# Side-chain chemistry at a minibinder interface with an I36 peptidase inhibitor

A site built largely from β-strands poses a mixed chemical problem: a binder must cover nonpolar side chains while satisfying the backbone groups and charges around them. The target here was an Actinomycetes protein of peptidase inhibitor family I36, possibly a single domain. All structures and outcomes were computed, and none was measured.

Target sequence: MLLATTATVGLGLAALPATAAPATGHTGVLNAGGACSSGNFCLYENSEYNENAGDHWRNLRASDKDFDNNNWRDAVGGDSGDGMNDETSSVKNRSGCTVALYQNADHKGDHTVFANGTYDAYLSNNKIGDNRASSAKFVC

Starting 64-residue binder: VSHRFPSGNPSFEEVKEAVDKGEKLSKKDAELALDVLLAAGPEGEKFIEKLGKTNPEVDIQLPQ

Predicted complex (target, then binder):
Amino acid sequence: MLLATTATVGLGLAALPATAAPATGHTGVLNAGGACSSGNFCLYENSEYNENAGDHWRNLRASDKDFDNNNWRDAVGGDSGDGMNDETSSVKNRSGCTVALYQNADHKGDHTVFANGTYDAYLSNNKIGDNRASSAKFVC
Amino acid sequence: VSHRFPSGNPSFEEVKEAVDKGEKLSKKDAELALDVLLAAGPEGEKFIEKLGKTNPEVDIQLPQ
């Protein structure tokens, strides 16, 4: 008997390829591959999106006035215990918003603006500078 | 040296007008415009890319 089930199925379950939407993709995977799931402004402690070294990362979906209130995430997405202020070296903006990254807290000081869809492997090439970011302002 | 925003504190409407016209601004005036647009929230966001396209010396990263 069969079913009918035929599978059918196979197809039907064509279950969607969960395009591995990086649902928790902001955990350890992002730091190793430089991935940045859609909807996020992704910050990496090392240049080149952590692709060559390091595993500390953080994703933002909204403005943050003071990076001193944040620690980096470690390779598995846990709290690394390492503060992220003044330690960002590269970013990817996939947030859908424009993001301004500021040298000082409270959205003050030198800053560089990243339109949605922009990546920067070396913040040292920008006004914001390497290892200086202290706040981020989203403009949506 | 023309100062499009002589007060140093232009209104959003002044900045919007300049950006909409595609004016090429001095570096100082373009930086003032950027800060006004950043403060205006969503209403300003849609002018930021145009500002960067017409005033490439401002520190705005644009998609290729």

Each design added one mutation to the best binder so far.

## 1. Leucine 38 to asparagine

In helix 2, Leu38 rested against the target's Ala100 and Val113, and its backbone hydrogen-bonded to Lys137. In the asparagine variant, predicted binding was far weaker than in the starting design. No reliable pose emerged, probably because a polar amide covered this nonpolar patch poorly.

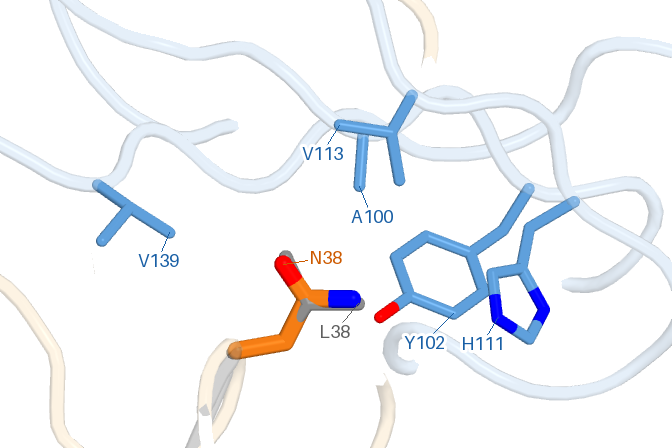
Leucine 38 to asparagine, overlaid on the earlier pose near Ala100 and Val113, with the old side chain gray, the new orange and target residues blue. Throughout, dashed lines are the polar contacts of just the one model drawn; the discussion ignores those that don't recur across predictions.

## 2. Leucine 34 to lysine

One turn earlier, Leu34 also lay against the target's Val113. The predicted effect of lysine was much weaker binding. The complex became uncertain, plausibly because burying a charge beside valine was costly.

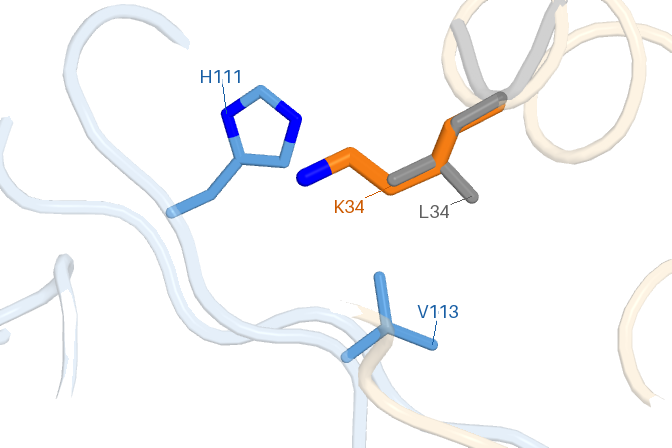
Leucine 34 to lysine, overlaid on the earlier pose near His111 and Val113.

## 3. Leucine 37 to arginine

Leu37, in the same helix, had no consistent target contact. With arginine there, expected affinity fell sharply. No dependable pose remained. Interface contacts did not explain this; the leucine may have supported the binder's own fold.

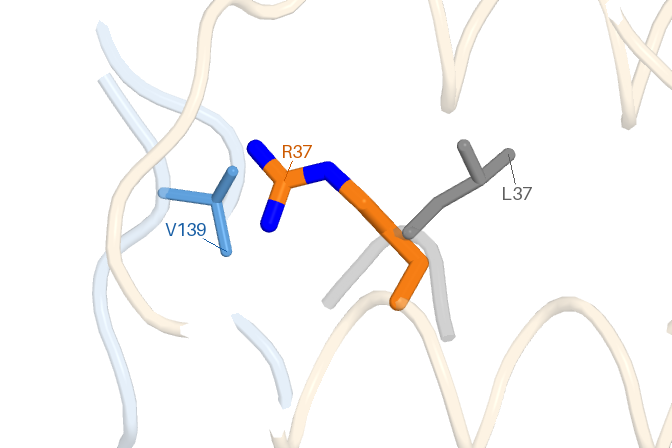
Leucine 37 to arginine, with the target's Val139.

## 4. Aspartate 59 to glutamine

The loop residue Asp59 touched the target's Thr112 and Lys127, hydrogen-bonding to Thr112 and the Lys127 backbone, and paired backbones with Val113. The predicted outcome of glutamine for target engagement was a large loss. The binder could not be placed confidently, suggesting that this network depended on aspartate's charge, short reach or both.

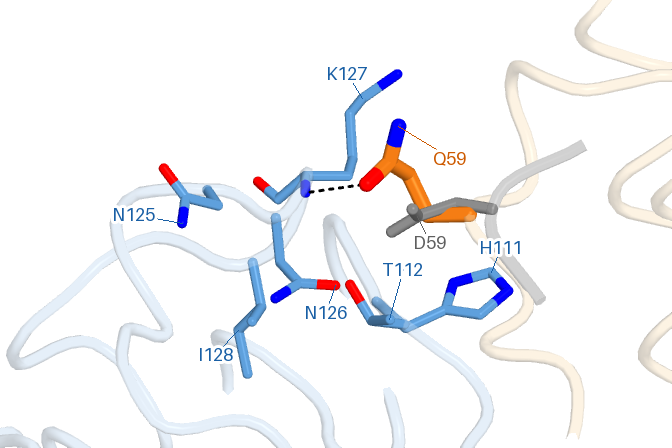
Aspartate 59 to glutamine, with the target's Thr112 and Lys127.

## 5. Isoleucine 60 to threonine

Next along the loop, Ile60 leaned on the target's Val113. In the threonine variant, modelled binding was far weaker. Its pose was unresolved. Threonine kept the β-branch but introduced a hydroxyl, which presumably suited this nonpolar contact badly.

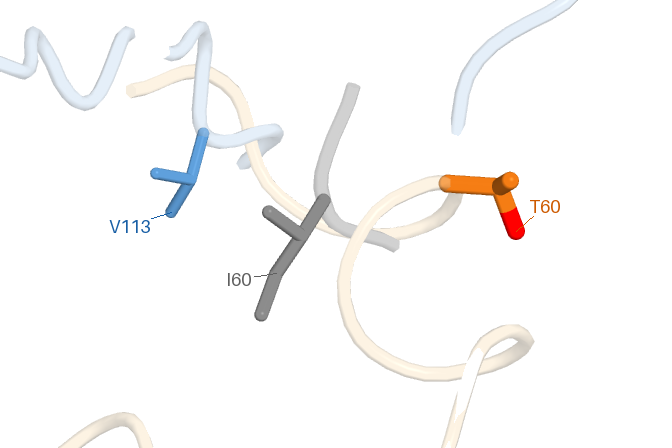
Isoleucine 60 to threonine, overlaid on the earlier pose near Val113.

## 6. Leucine 62 to serine

Leu62, also in the loop, only grazed the target's Ala115 and Thr118. The computed effect of serine was weaker binding. No trustworthy pose resulted, which such marginal contacts did not readily explain.

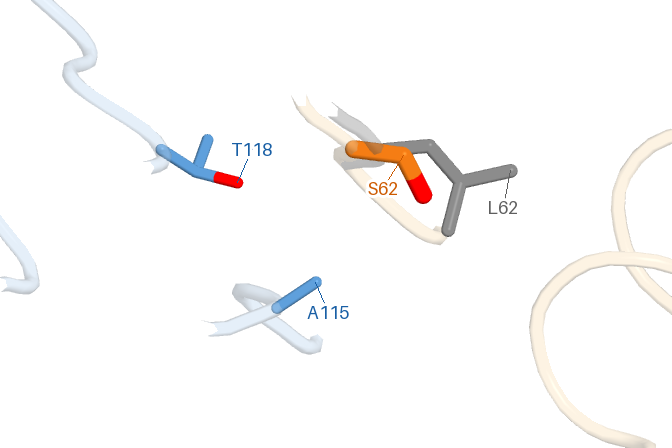
Leucine 62 to serine, with the target's Ala115 and Thr118.

## 7. Aspartate 35 to alanine

From helix 2, Asp35 hydrogen-bonded to the target's His111. When the binder carried alanine, its predicted affinity fell. The pose became uncertain, perhaps because a methyl group could not accept that bond.

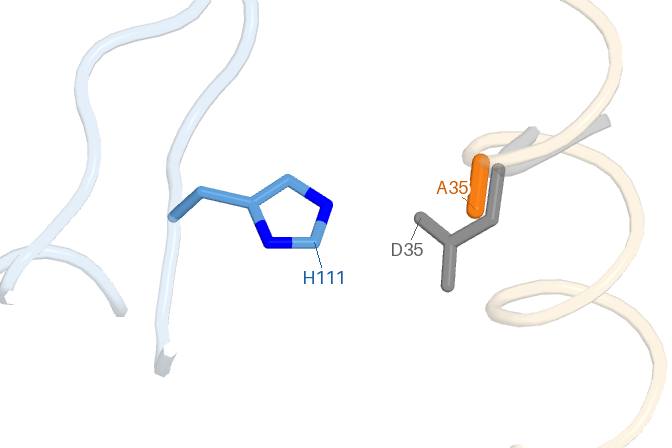
Aspartate 35 to alanine, with the target's His111.

## 8. Aspartate 35 to glutamate

The same aspartate, partner of the target's His111, was lengthened by one methylene. The modelled outcome for engagement was essentially no change. Glutamate retained the hydrogen bond, suggesting that the carboxylate mattered more than its reach. The starting design remained the best so far.

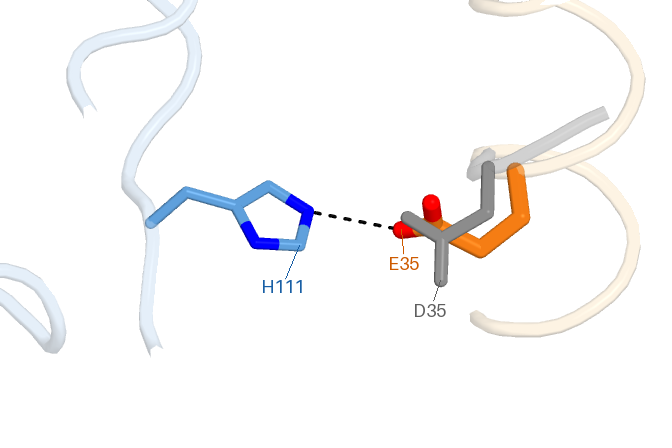
Aspartate 35 to glutamate, with the target's His111.

## 9. Alanine 39 to glutamate

Ala39, in helix 2, just brushed the target's Lys137. In the glutamate variant, predicted binding was stronger. Glu39 formed a salt bridge with Lys137, the probable source of the gain, while the binder's Asp59 acquired a contact with the target's Asn126. This mutation was carried forward.

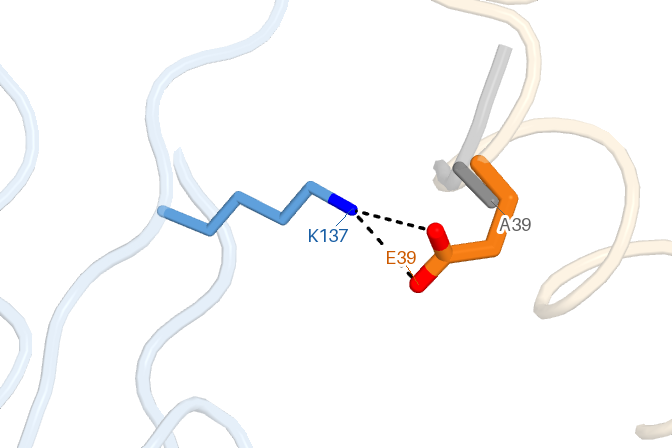
Alanine 39 to glutamate, with the target's Lys137.

## 10. Isoleucine 60 to valine

Ile60, lying against the target's Val113, was shortened by one carbon. The predicted effect was neither stronger nor weaker binding. Valine preserved that contact, so threonine's polarity, rather than its size, had probably been the problem. Elsewhere, the binder's Glu45 gained a hydrogen bond to the Thr98 backbone, and its Gln61 lost one to Asn126. Isoleucine was retained.

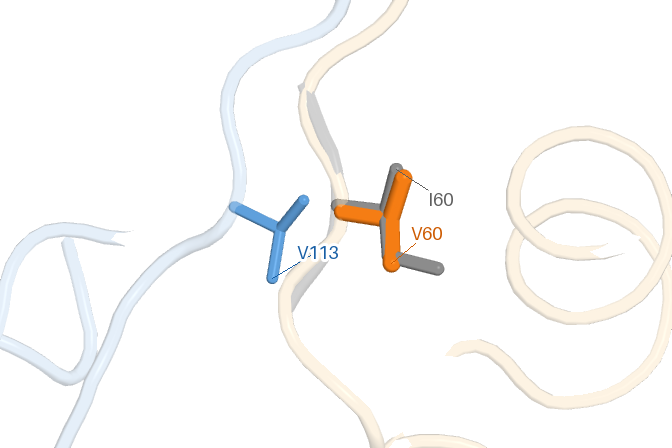
Isoleucine 60 to valine, with the target's Val113.

## 11. Glutamate 45 to threonine

In helix 3, Glu45 hydrogen-bonded to the target's Thr98 and pressed against Thr98, Val139 and Cys140. With threonine there, expected affinity rose. Thr45 only skimmed Thr98 and Val139, so added contact could not explain the gain; removing a poorly placed negative charge might. The mutation joined Glu39 in the best design so far.

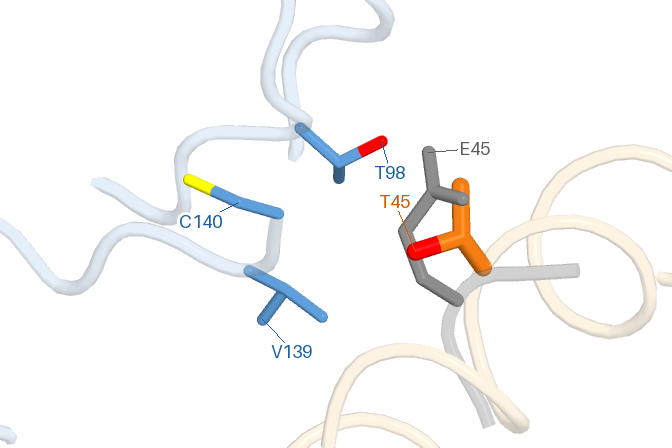
Glutamate 45 to threonine, with the target's Thr98, Val139 and Cys140.

## 12. Proline 63 to serine

Near the binder's C-terminus, Pro63 sat against the target's Thr118. The computed outcome of serine for engagement was a large loss. Ser63 hydrogen-bonded to the backbone of the target's Asn116, which apparently could not replace proline's packing or rigidity. Proline stayed.

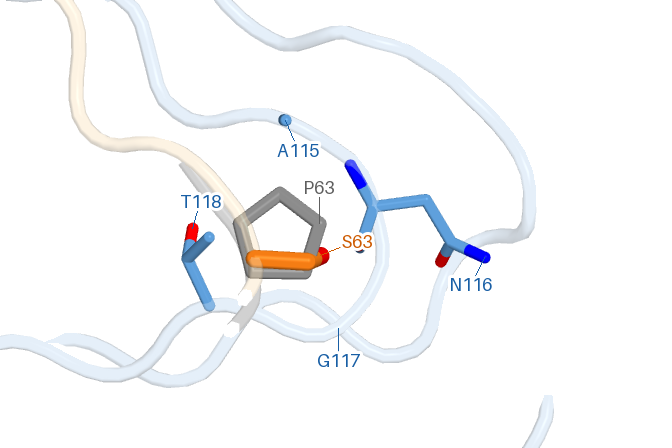
Proline 63 to serine, with the target's Asn116 and Thr118.

## 13. Glutamine 61 to histidine

The loop residue Gln61 paired backbones with the target's Val113 and Ala115, touched Phe114 and Thr118, and hydrogen-bonded to Asn126. In the histidine variant, predicted binding was stronger than in the best design so far. His61 preserved these interactions and also touched and hydrogen-bonded to the target's Asp120, probably because its ring could serve both polar partners. The mutation was kept.

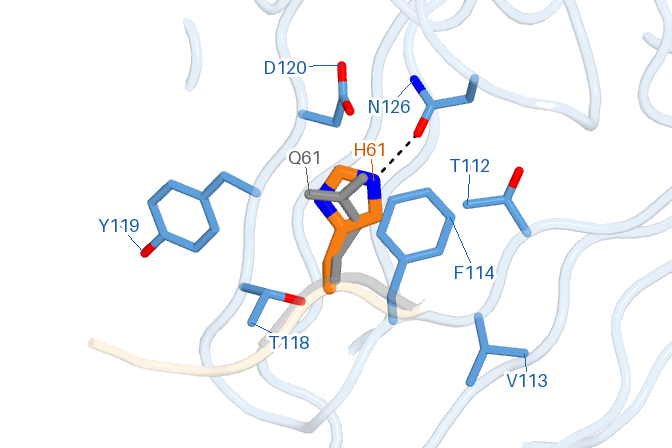
Glutamine 61 to histidine, with the target's Phe114, Thr118, Asp120 and Asn126.

## 14. Proline 42 to lysine

Pro42, in helix 3, abutted the target's Cys140. The expected effect of lysine was little change in binding. Lys42 maintained the contact, suggesting that it did not require proline's ring. The mutation was not adopted.

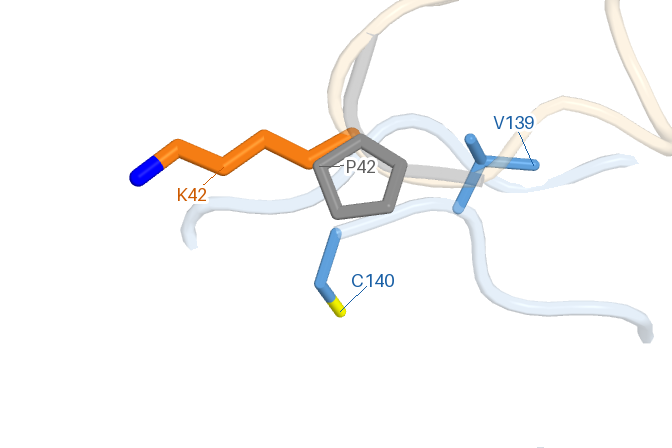
Proline 42 to lysine, with the target's Val139 and Cys140.

## 15. Threonine 45 to lysine

In the best design so far, Thr45 now hydrogen-bonded to the backbone of the target's Val139. When the binder carried lysine, its predicted affinity rose. Lys45 hydrogen-bonded instead to the target's Gly96 backbone and lay against Cys140. The progression from glutamate through threonine to lysine suggested a region favoring positive charge or hydrogen-bond donors. Lysine was carried forward.

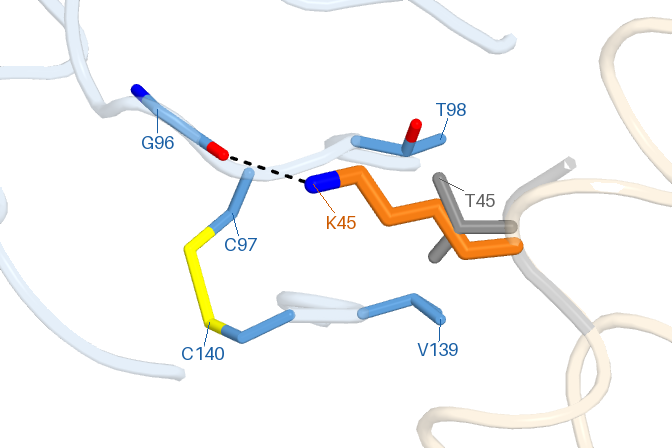
Threonine 45 to lysine, with the target's Gly96, Val139 and Cys140.

## 16. Aspartate 59 to asparagine

Asp59 still engaged the target's Thr112, Val113 and Lys127. The modelled outcome of asparagine for engagement was a loss, and aspartate was retained. Asn59 made the same contacts, pointing to lost charge near Lys127 as the likely cause. Glutamine's larger penalty in an earlier design suggested that length also mattered.

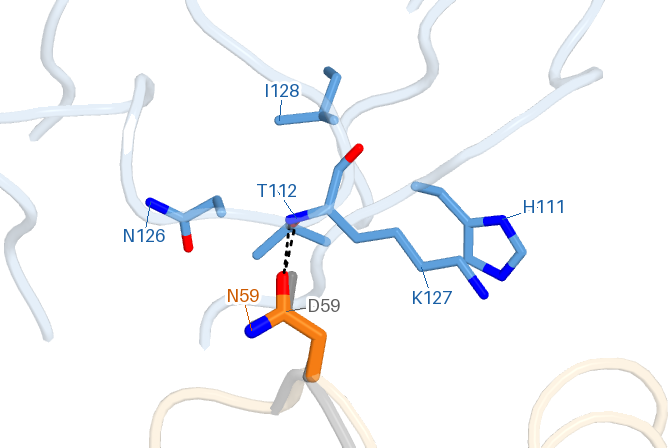
Aspartate 59 to asparagine, with the target's Thr112 and Lys127.

## What the predictions favored

The best design overall combined alanine 39 to glutamate, glutamate 45 to lysine and glutamine 61 to histidine. Its interface was confidently modelled, and its predicted binding far exceeded that of the start.

Final sequence: VSHRFPSGNPSFEEVKEAVDKGEKLSKKDAELALDVLLEAGPEGKKFIEKLGKTNPEVDIHLPQ

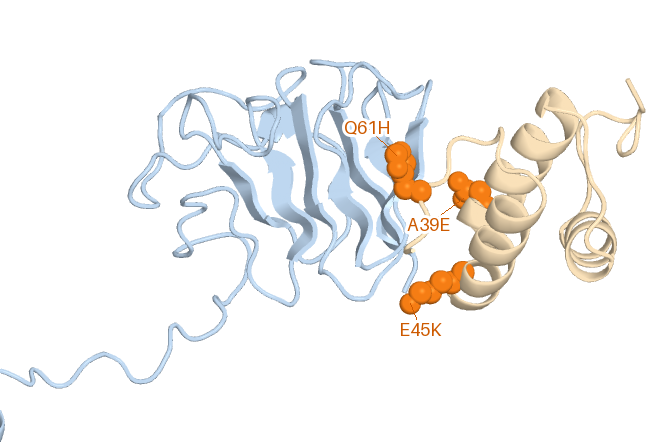
The final complex, with the target pale blue, the binder pale orange and side chains differing from the start as orange spheres.

The predictions favored nonpolar cover for the target's Val113 and Ala100, supplied by the binder's Leu34, Leu38 and isoleucine or valine at 60. Around this patch they favored aspartate or glutamate at 35 for His111, glutamate at 39 for Lys137, and specifically aspartate at 59 for Thr112 and Lys127. Histidine at 61 suited the target's Asp120 and Asn126, lysine at 45 its Gly96 backbone, and proline at 63 its Thr118; position 42 tolerated proline or lysine.

They disfavored polar groups on the nonpolar patch, removal of the carboxylates at 35 and 59, glutamate at 45 and serine at 63. They also argued against polar replacements for Leu37 and Leu62, although those residues scarcely met the target.